# Designing an antibody against a BrnT family toxin

The target is a BrnT family toxin from Acidobacteriota, or possibly one domain of it. The binder is an antibody Fv.

Target sequence: MFDWDRSNLRKIRAHRIKREEVEQALFNDPIPVYEQDVEGERRYVYYGETYAGRLLAVIVTERGDNIRVVTAYDLDAGQRRDYFERRAQGE

Starting heavy (VH) and light (VL) chains: VH: EVQLQQSGAELVKPGSSVKISCKTSGDSYTFYQTNWVKQSHGKSLEWIGNILPDSGTTRYNQKFKGKATLTVDKSSSTAYIQLNSLTSEDSAVYYCARTRLKLSTRLIFIVDYWGQGTTLTVSS VL: DIVMTQSPASLSASVGDTVTITCRASEFIESFLTWYQQKQGGSPQLLVYAASNLADAVPSRFSGSGSGTQFSLKINRLQPEDFGTYYCQHQDPGRLAFGGGTKLEIK

In silico complex, binder last:
Amino acid sequence: MFDWDRSNLRKIRAHRIKREEVEQALFNDPIPVYEQDVEGERRYVYYGETYAGRLLAVIVTERGDNIRVVTAYDLDAGQRRDYFERRAQGE
Amino acid sequence: EVQLQQSGAELVKPGSSVKISCKTSGDSYTFYQTNWVKQSHGKSLEWIGNILPDSGTTRYNQKFKGKATLTVDKSSSTAYIQLNSLTSEDSAVYYCARTRLKLSTRLIFIVDYWGQGTTLTVSS
Amino acid sequence: DIVMTQSPASLSASVGDTVTITCRASEFIESFLTWYQQKQGGSPQLLVYAASNLADAVPSRFSGSGSGTQFSLKINRLQPEDFGTYYCQHQDPGRLAFGGGTKLEIK
């Protein structure tokens, strides 16, 4: 469940990303990249592809039973290679 | 408790169209993907497509492109499937089913709730 | 596309028996396999997700196992309410792939 508010919408808009693109990337079999703890909050980083083919990193956390998007951004050249290499390995 | 309530059974003529509804209730913070699934009498389950309730973005099984159109009314938490150019082969039970996300080492997709089904009979 | 193959297609058993139903994926799917139960006249109901996690309110006599391409659903001490059809399912790039089902009938 996505928890959209002024704060996280501002973050993705700064990268010129629409919330629908983030949602598509998360529902399009995203690849897990890493997990991290930030000030007691577990964060999950996924690489995902929108239906139009845009490659995003999406950072999410749990909030109760819901999922909250922390931020999202376009993959750079090295991250795009990592994405395609992982897909080729069956990820 | 989450419930998916579908519209009632339909008896229609060949060549016509029908629109089946699926209303979600019982959860104030639900983000989900609504799937539509066809089950021909006594046969296996066949995925038609899905729709994101917030954006209305759709994905279709290639077999059903042109046959099915998925829409959503976000304000009423209601998803719809429209089936066009009906033939007797479209006679089936149609289900809506909800996919939610579970965070883990890998993002897990769980189809956790199903509607009661809507029987469509296309009589010649 | 990933093909899910269930066996057996049908199975007769008595109340109190233990049965095992299998599901094969045509490709490696790790542990991302779901089991559903459909009783006659009803809709499918979630039973097991991620190969081995029981859904809420599912009795502990049900257990799922497996990973990769081979998966099993085991039902201990069958009860009258366990008879019906069981489906396995995998979500493959934004779509659902269902097995053909296993009908569990009273002997």

Numbering runs sequentially along each chain. Binder residues are marked heavy or light, and unmarked residues belong to the target.

The site spans a helical stretch from R19 to F27, the following loop, the amino terminus and strand residues such as Y44, Y46 and I67. All structures and binding outcomes here are computed predictions, not measurements. Each round alters the running best, initially the starting design.

## Round 1

Heavy T to S at position 105 is predicted to impair recognition of the target. True?

Result: Not true; predicted recognition stays steady.

This CDR-H3 residue only grazes E35 as either threonine or serine, so the lost methyl group probably contributes little. The starting design remains the running best.

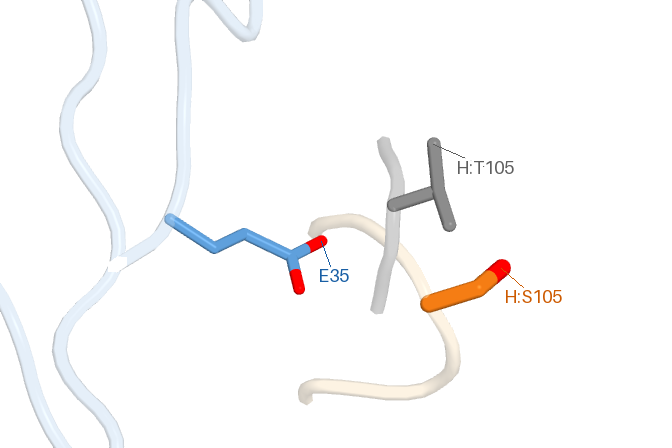
Heavy T to S at position 105 near E35, with the old side chain gray, the new one orange and target residues blue. These views use one predicted model apiece and draw its polar contacts as dashes; the text follows the consensus of the predictions, so the two can differ.

## Round 2

Plainly, do heavy F to S at position 31 and heavy L to F at position 101 help or harm predicted binding?

Result: They harm it greatly.

Heavy F31 lies against F2, E23 and F27, and heavy L101 against F27 and I67. The variant has no reliable pose to inspect. Removing one ring and adding another may spoil the fit around F27, but neither substitution can be singled out. Both are dropped.

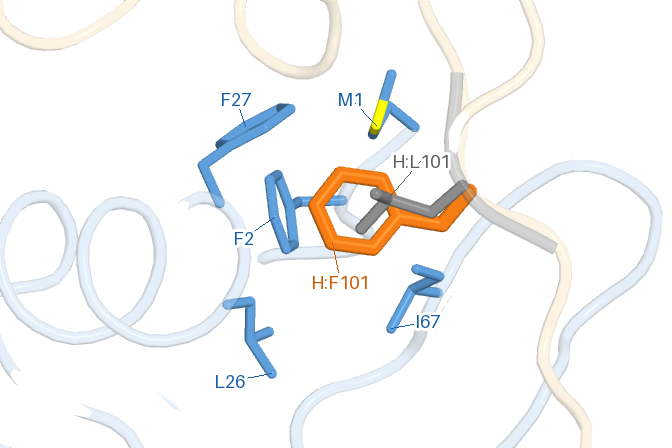
Heavy L to F at position 101, with M1, F2, L26, F27 and I67.

## Round 3

What is the net effect on predicted binding of heavy S to G at position 104 and light D to K at position 92?

Result: A large net gain.

Heavy S104 only brushes Y44, whereas the glycine's backbone hydrogen-bonds to Y46. Light D92 has no stable contact, whereas the lysine forms a salt bridge with D29. The heavy S28 and heavy T30 backbones also gain hydrogen bonds to N66. Backbone freedom and complementary charge could both contribute, and the pair becomes the running best.

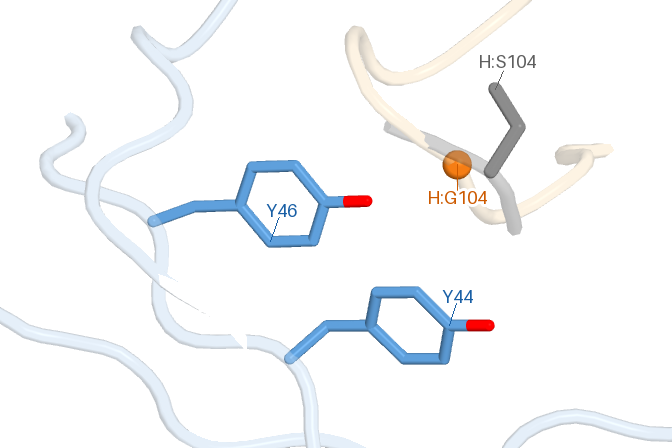
Heavy S to G at position 104, with Y44 and Y46.

## Round 4

Heavy G to P at position 104 and heavy T to V at position 105 are expected to impair recognition. True?

Result: True; predicted recognition is badly impaired.

The proline rests on Y44, but the backbone bond to Y46 disappears. The valine, like threonine, only skims E35. CDR-H1 also loses contacts with D65 and N66 while gaining others. Proline's rigid backbone and missing amide hydrogen may be responsible, though valine could share the blame. Neither is kept.

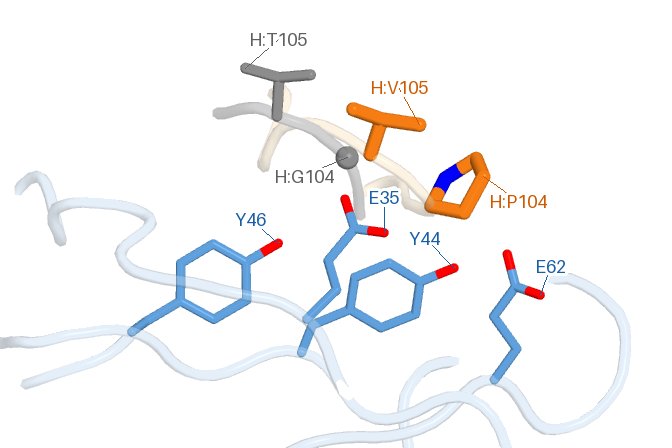
Heavy G to P at position 104 and T to V at position 105, with E35, Y44, Y46 and E62.

## Round 5

Does light P to R at position 93 help or harm predicted binding?

Result: It helps.

The CDR-L3 proline sits against F27, N28 and D29. Arginine gives up F27 but keeps the other contacts, adding a backbone hydrogen bond to D29 and a salt bridge with E49. These apparently outweigh its closeness to the positive R87. This variant becomes the running best.

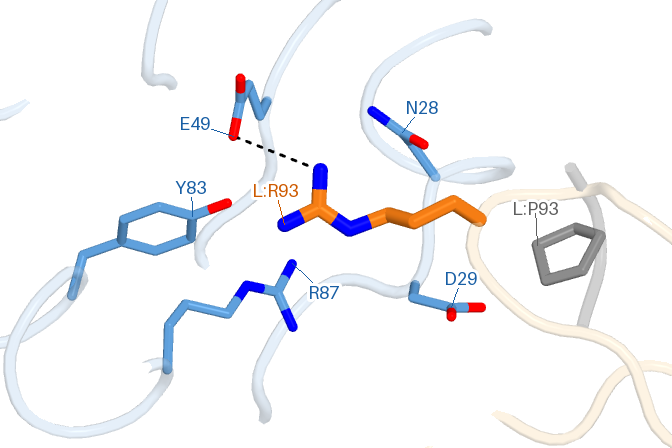
Light P to R at position 93, with N28, D29, E49, Y83 and R87, the old binder laid onto the new pose.

## Round 6

How does predicted binding change with heavy R to S at position 106 and light G to R at position 94?

Result: A net loss.

Heavy R106 leans on P32, which serine hardly reaches. Light G94 grazes F27 and D29, and its replacement merely grazes N28 and Y51. Heavy F109 also loses L26, and light R93 loses N28. Packing seems to be surrendered for little return, and both substitutions are discarded.

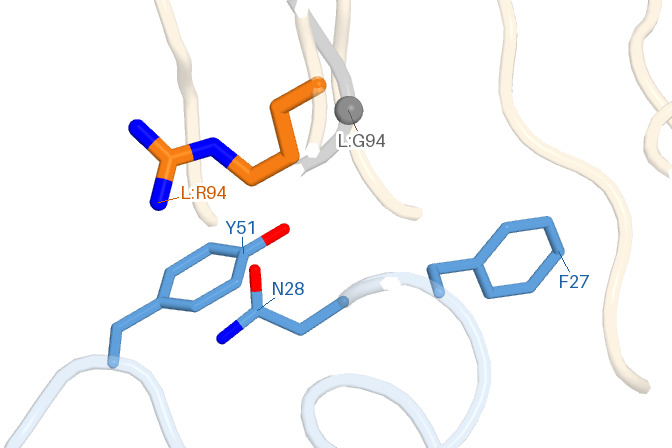
Light G to R at position 94, with F27, N28 and Y51.

## Round 7

Heavy L to F at position 52 and heavy F to M at position 109 are predicted to impair recognition. True?

Result: Not true; predicted recognition holds about level.

Heavy F52 keeps the leucine's contacts with E23, Q24 and F27 and adds Y51. Heavy M109 keeps F27 but lets go of L26 and D29. The changes may cancel, or both may be mild. The running best stands.

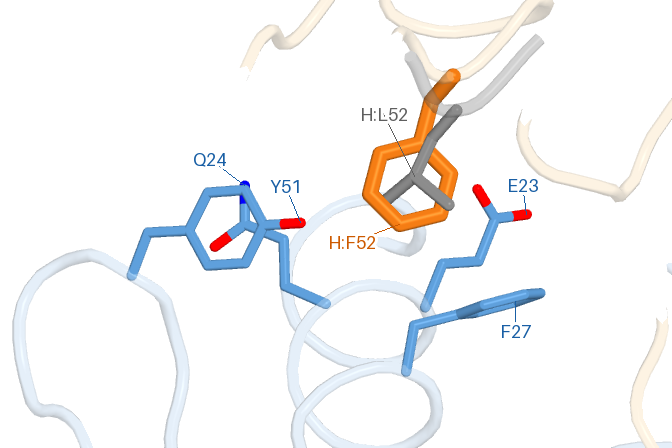
Heavy L to F at position 52, with E23, Q24, F27 and Y51.

## Round 8

Do heavy L to R at position 101 and light R to M at position 93 help or harm predicted binding?

Result: They harm it severely.

No dependable pose emerges, so any explanation rests on the old contacts. A charge replaces the leucine beside hydrophobic F27 and I67, while methionine cannot form the salt bridge with E49. Either could be costly, and neither is carried forward.

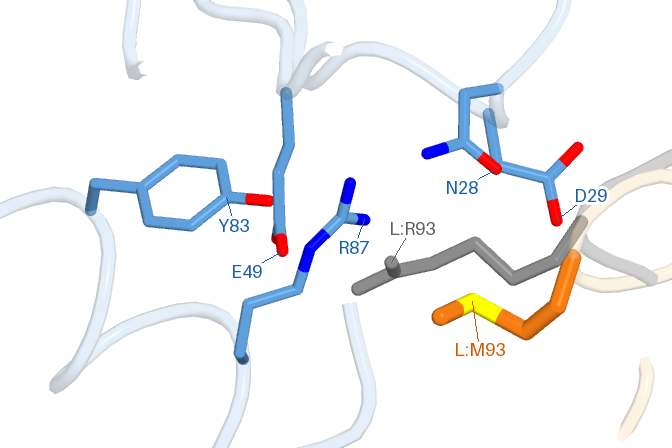
Light R to M at position 93, with N28, D29, E49, Y83 and R87, the variant laid onto the earlier design's pose.

## Round 9

What is the net effect on predicted binding of heavy S to N at position 55?

Result: Essentially none.

Both CDR-H2 side chains contact E20, and asparagine adds a hydrogen bond to E23. Such a bond may only replace one with water, which would explain the lack of benefit. Serine stays.

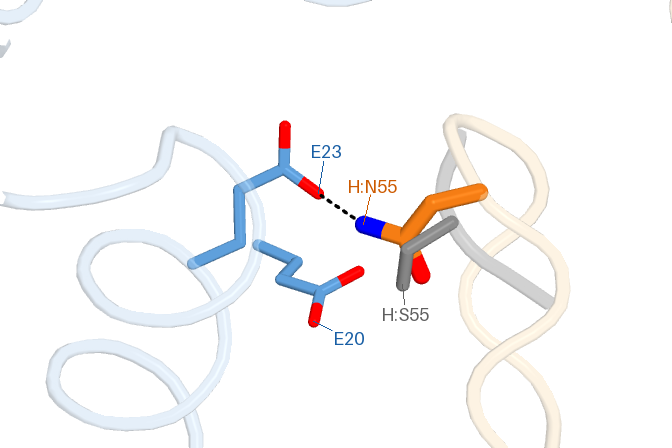
Heavy S to N at position 55, with E20 and E23.

## Round 10

Heavy T to L at position 58 and heavy L to A at position 101 are expected to impair recognition. True?

Result: True; predicted recognition is impaired.

Heavy T58 only brushes Y51, and leucine makes no lasting contact. Heavy A101 keeps I67 and picks up M1 but loses F27, while CDR-H2 sheds packing on E23 and Q24. Poorer coverage of F27 is a plausible cause, though it is not isolated. The pair is dropped.

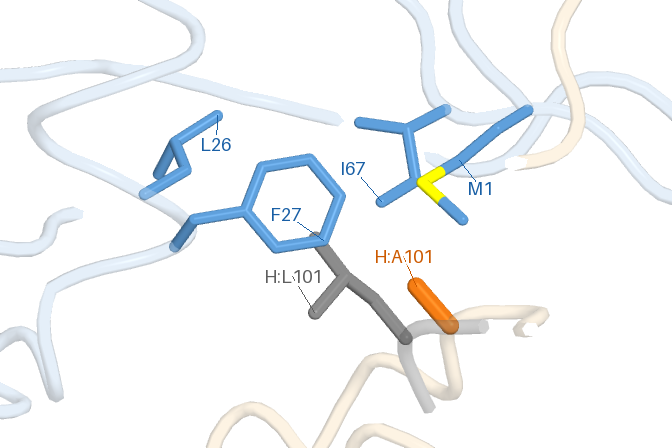
Heavy L to A at position 101, with M1, L26, F27 and I67.

## Round 11

Do light R to K at position 93 and light G to L at position 94 help or harm predicted binding?

Result: They harm it greatly.

Lysine keeps the backbone bond to D29 and stays near R87, but loses the E49 salt bridge and the packing on N28 and D29. Leucine settles against F27, N28 and Y51, where glycine had little contact, and heavy R59 loses its hydrogen bond to N28. The shorter lysine may fall short of E49, or the leucine may crowd its neighbours. Neither is kept.

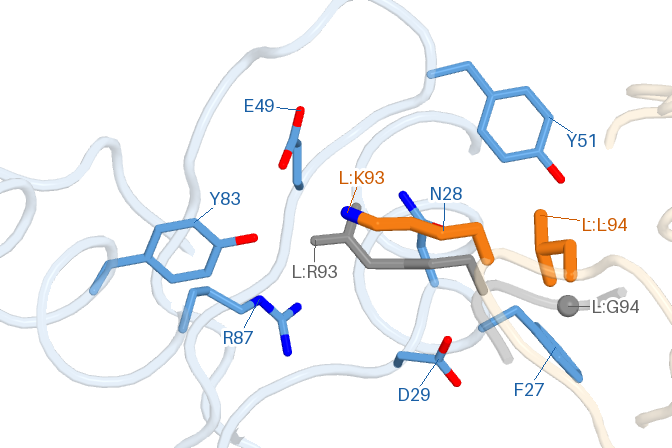
Light R to K at position 93 and G to L at position 94, with F27, N28, D29, E49, Y51, Y83 and R87.

## Round 12

What happens to predicted binding with heavy Y to F at position 32 and heavy R to A at position 59?

Result: A net loss.

Either ring at heavy position 32 only skims F27. Heavy R59 hydrogen-bonds to N28 and lies against Y51, whereas alanine loses the bond and scarcely reaches Y51. That makes the alanine the likelier cause, without proving it. The running best is unchanged.

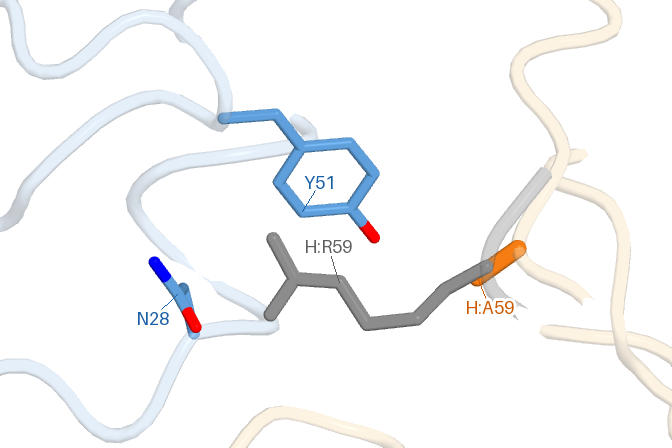
Heavy R to A at position 59, with N28 and Y51.

## Round 13

Heavy L to I at position 52 and heavy F to Y at position 109 are predicted to impair recognition. True?

Result: Not true; predicted recognition improves.

Isoleucine keeps E23 and F27 but releases Q24. Tyrosine retains the packing on F27 and D29 and, in place of packing on L26, hydrogen-bonds to the backbone of L26 and D29. Its hydroxyl plausibly anchors the ring, although isoleucine may also contribute. The pair becomes the running best.

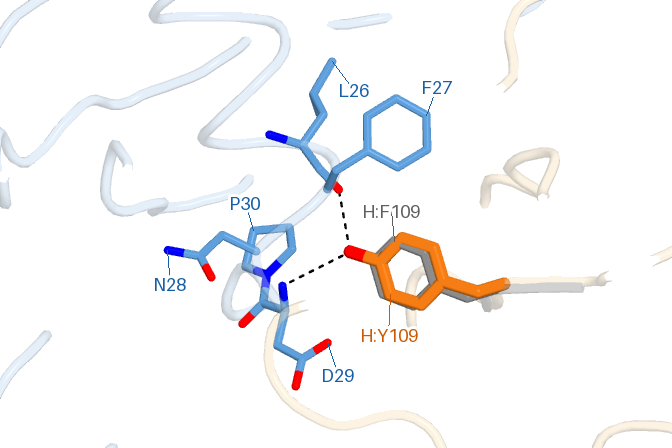
Heavy F to Y at position 109, with L26, F27, N28, D29 and P30.

## Round 14

Do heavy F to L at position 31 and heavy Y to W at position 109 help or harm predicted binding?

Result: They harm it severely.

Heavy F31, by now against F2 and I67, gives way to a leucine that contacts F27 instead. Tryptophan covers F27 and P30 but loses the tyrosine's hydrogen bonds. Heavy L103 also loses its backbone bond to E62. Both original rings may fit their places closely, and both are retained.

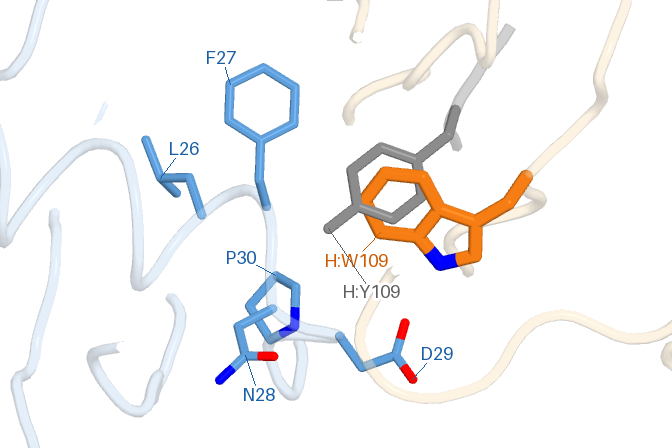
Heavy Y to W at position 109, with L26, F27, N28, D29 and P30.

## Round 15

What is the net effect on predicted binding of heavy Q to V at position 33?

Result: No appreciable effect.

Valine keeps the glutamine's contact with F27 and exchanges a hydrogen bond to Y51 for packing on M1. Heavy D54 loses its salt bridge with R19 but bonds to the F2 backbone. These trades seem to balance, and glutamine stays.

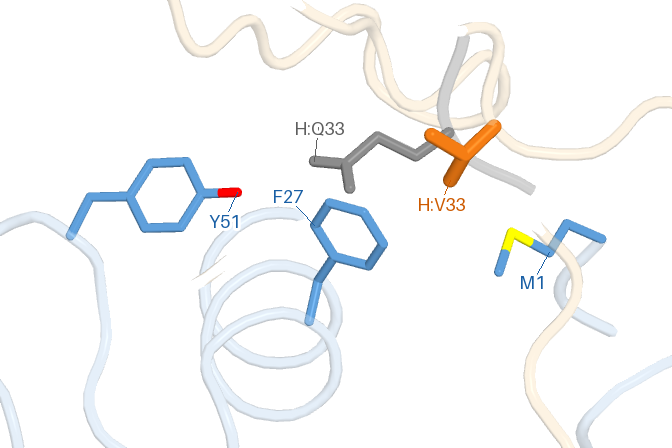
Heavy Q to V at position 33, with M1, F27 and Y51.

## Round 16

Heavy D to N at position 54 and heavy G to D at position 104 are expected to impair recognition. True?

Result: True; predicted recognition suffers.

Asparagine replaces a like-charge approach to E23 with a hydrogen bond but forfeits the R19 salt bridge. Aspartate loses the glycine's bond to Y46, only grazing it and Y44, and neighbouring CDR-H3 backbone bonds to E62 and E35 vanish. Since round 15 tolerates losing the R19 bridge, the disturbed CDR-H3 is the stronger suspect. Both substitutions are dropped.

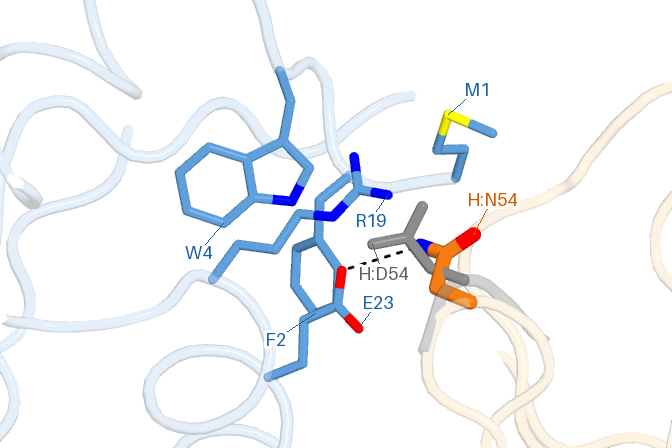
Heavy D to N at position 54, with M1, F2, W4, R19 and E23.

## Round 17

Do heavy T to D at position 57 and heavy L to G at position 103 help or harm predicted binding?

Result: Neither, really.

Aspartate keeps the threonine's packing on Q24 and Y51 and adds a hydrogen bond to Q24. Heavy L103 nestles among Y44, Y46, V60, T61, E62 and I67, nearly all of which glycine gives up. The contacts do not explain why this costs so little. The running best stands.

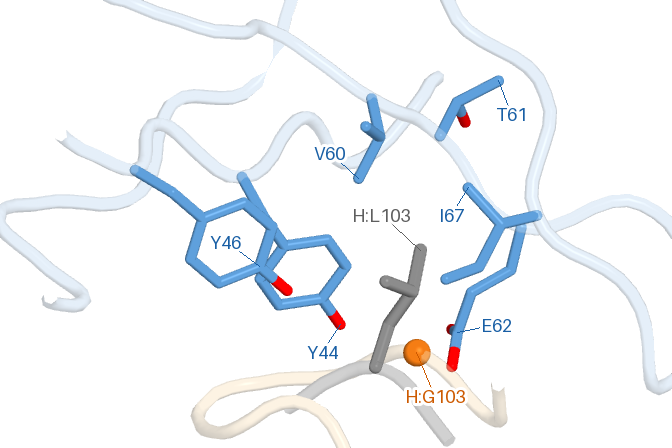
Heavy L to G at position 103, with Y44, Y46, V60, T61, E62 and I67.

## The final design and what the target wants

The best design overall comes from round 13: VH: EVQLQQSGAELVKPGSSVKISCKTSGDSYTFYQTNWVKQSHGKSLEWIGNIIPDSGTTRYNQKFKGKATLTVDKSSSTAYIQLNSLTSEDSAVYYCARTRLKLGTRLIYIVDYWGQGTTLTVSS VL: DIVMTQSPASLSASVGDTVTITCRASEFIESFLTWYQQKQGGSPQLLVYAASNLADAVPSRFSGSGSGTQFSLKINRLQPEDFGTYYCQHQKRGRLAFGGGTKLEIK

It carries heavy I52, G104 and Y109 and light K92 and R93. Its modelled interface is confident, and it is predicted to bind far better than the start.

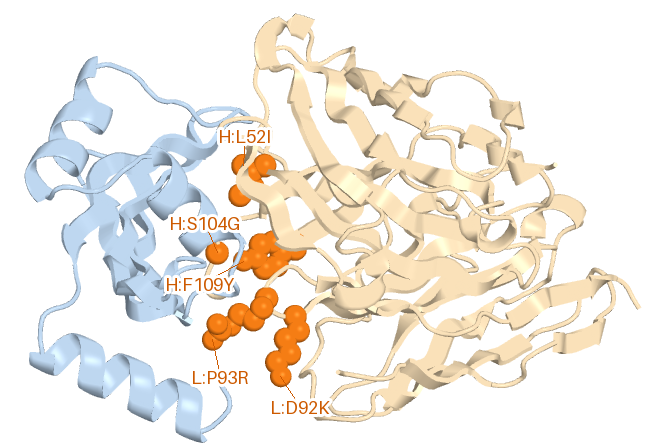
The whole final complex, with the target pale blue, the binder pale orange and side chains that differ from the start as orange spheres.

The predictions favor hydrophobic cover over F2, F27 and I67, supplied by heavy F31, L101 and I52. Beside it, they favor tyrosine at heavy 109, bonding to the target's backbone, and flexible glycine at heavy 104, approaching Y46. Arginine at light 93, reaching D29 and E49, is the only gain traced to a single substitution. Light K92 arrives in a favorable pair, but its salt bridge is absent from the final model. Heavy R59, against N28 and Y51, and heavy R106, against P32, also appear worth keeping.

The predictions disfavor variants that shrink heavy F31, replace heavy L101 or light R93, put proline or aspartate at heavy 104, enlarge light G94 or put tryptophan at heavy 109. All these warnings come from paired substitutions, so individual blame is uncertain. Heavy positions 33, 55 and 105 each tolerate a modest change, and heavy 103 can lose its side chain when paired with heavy D57, so contacts alone are an unreliable guide to what predicted binding needs.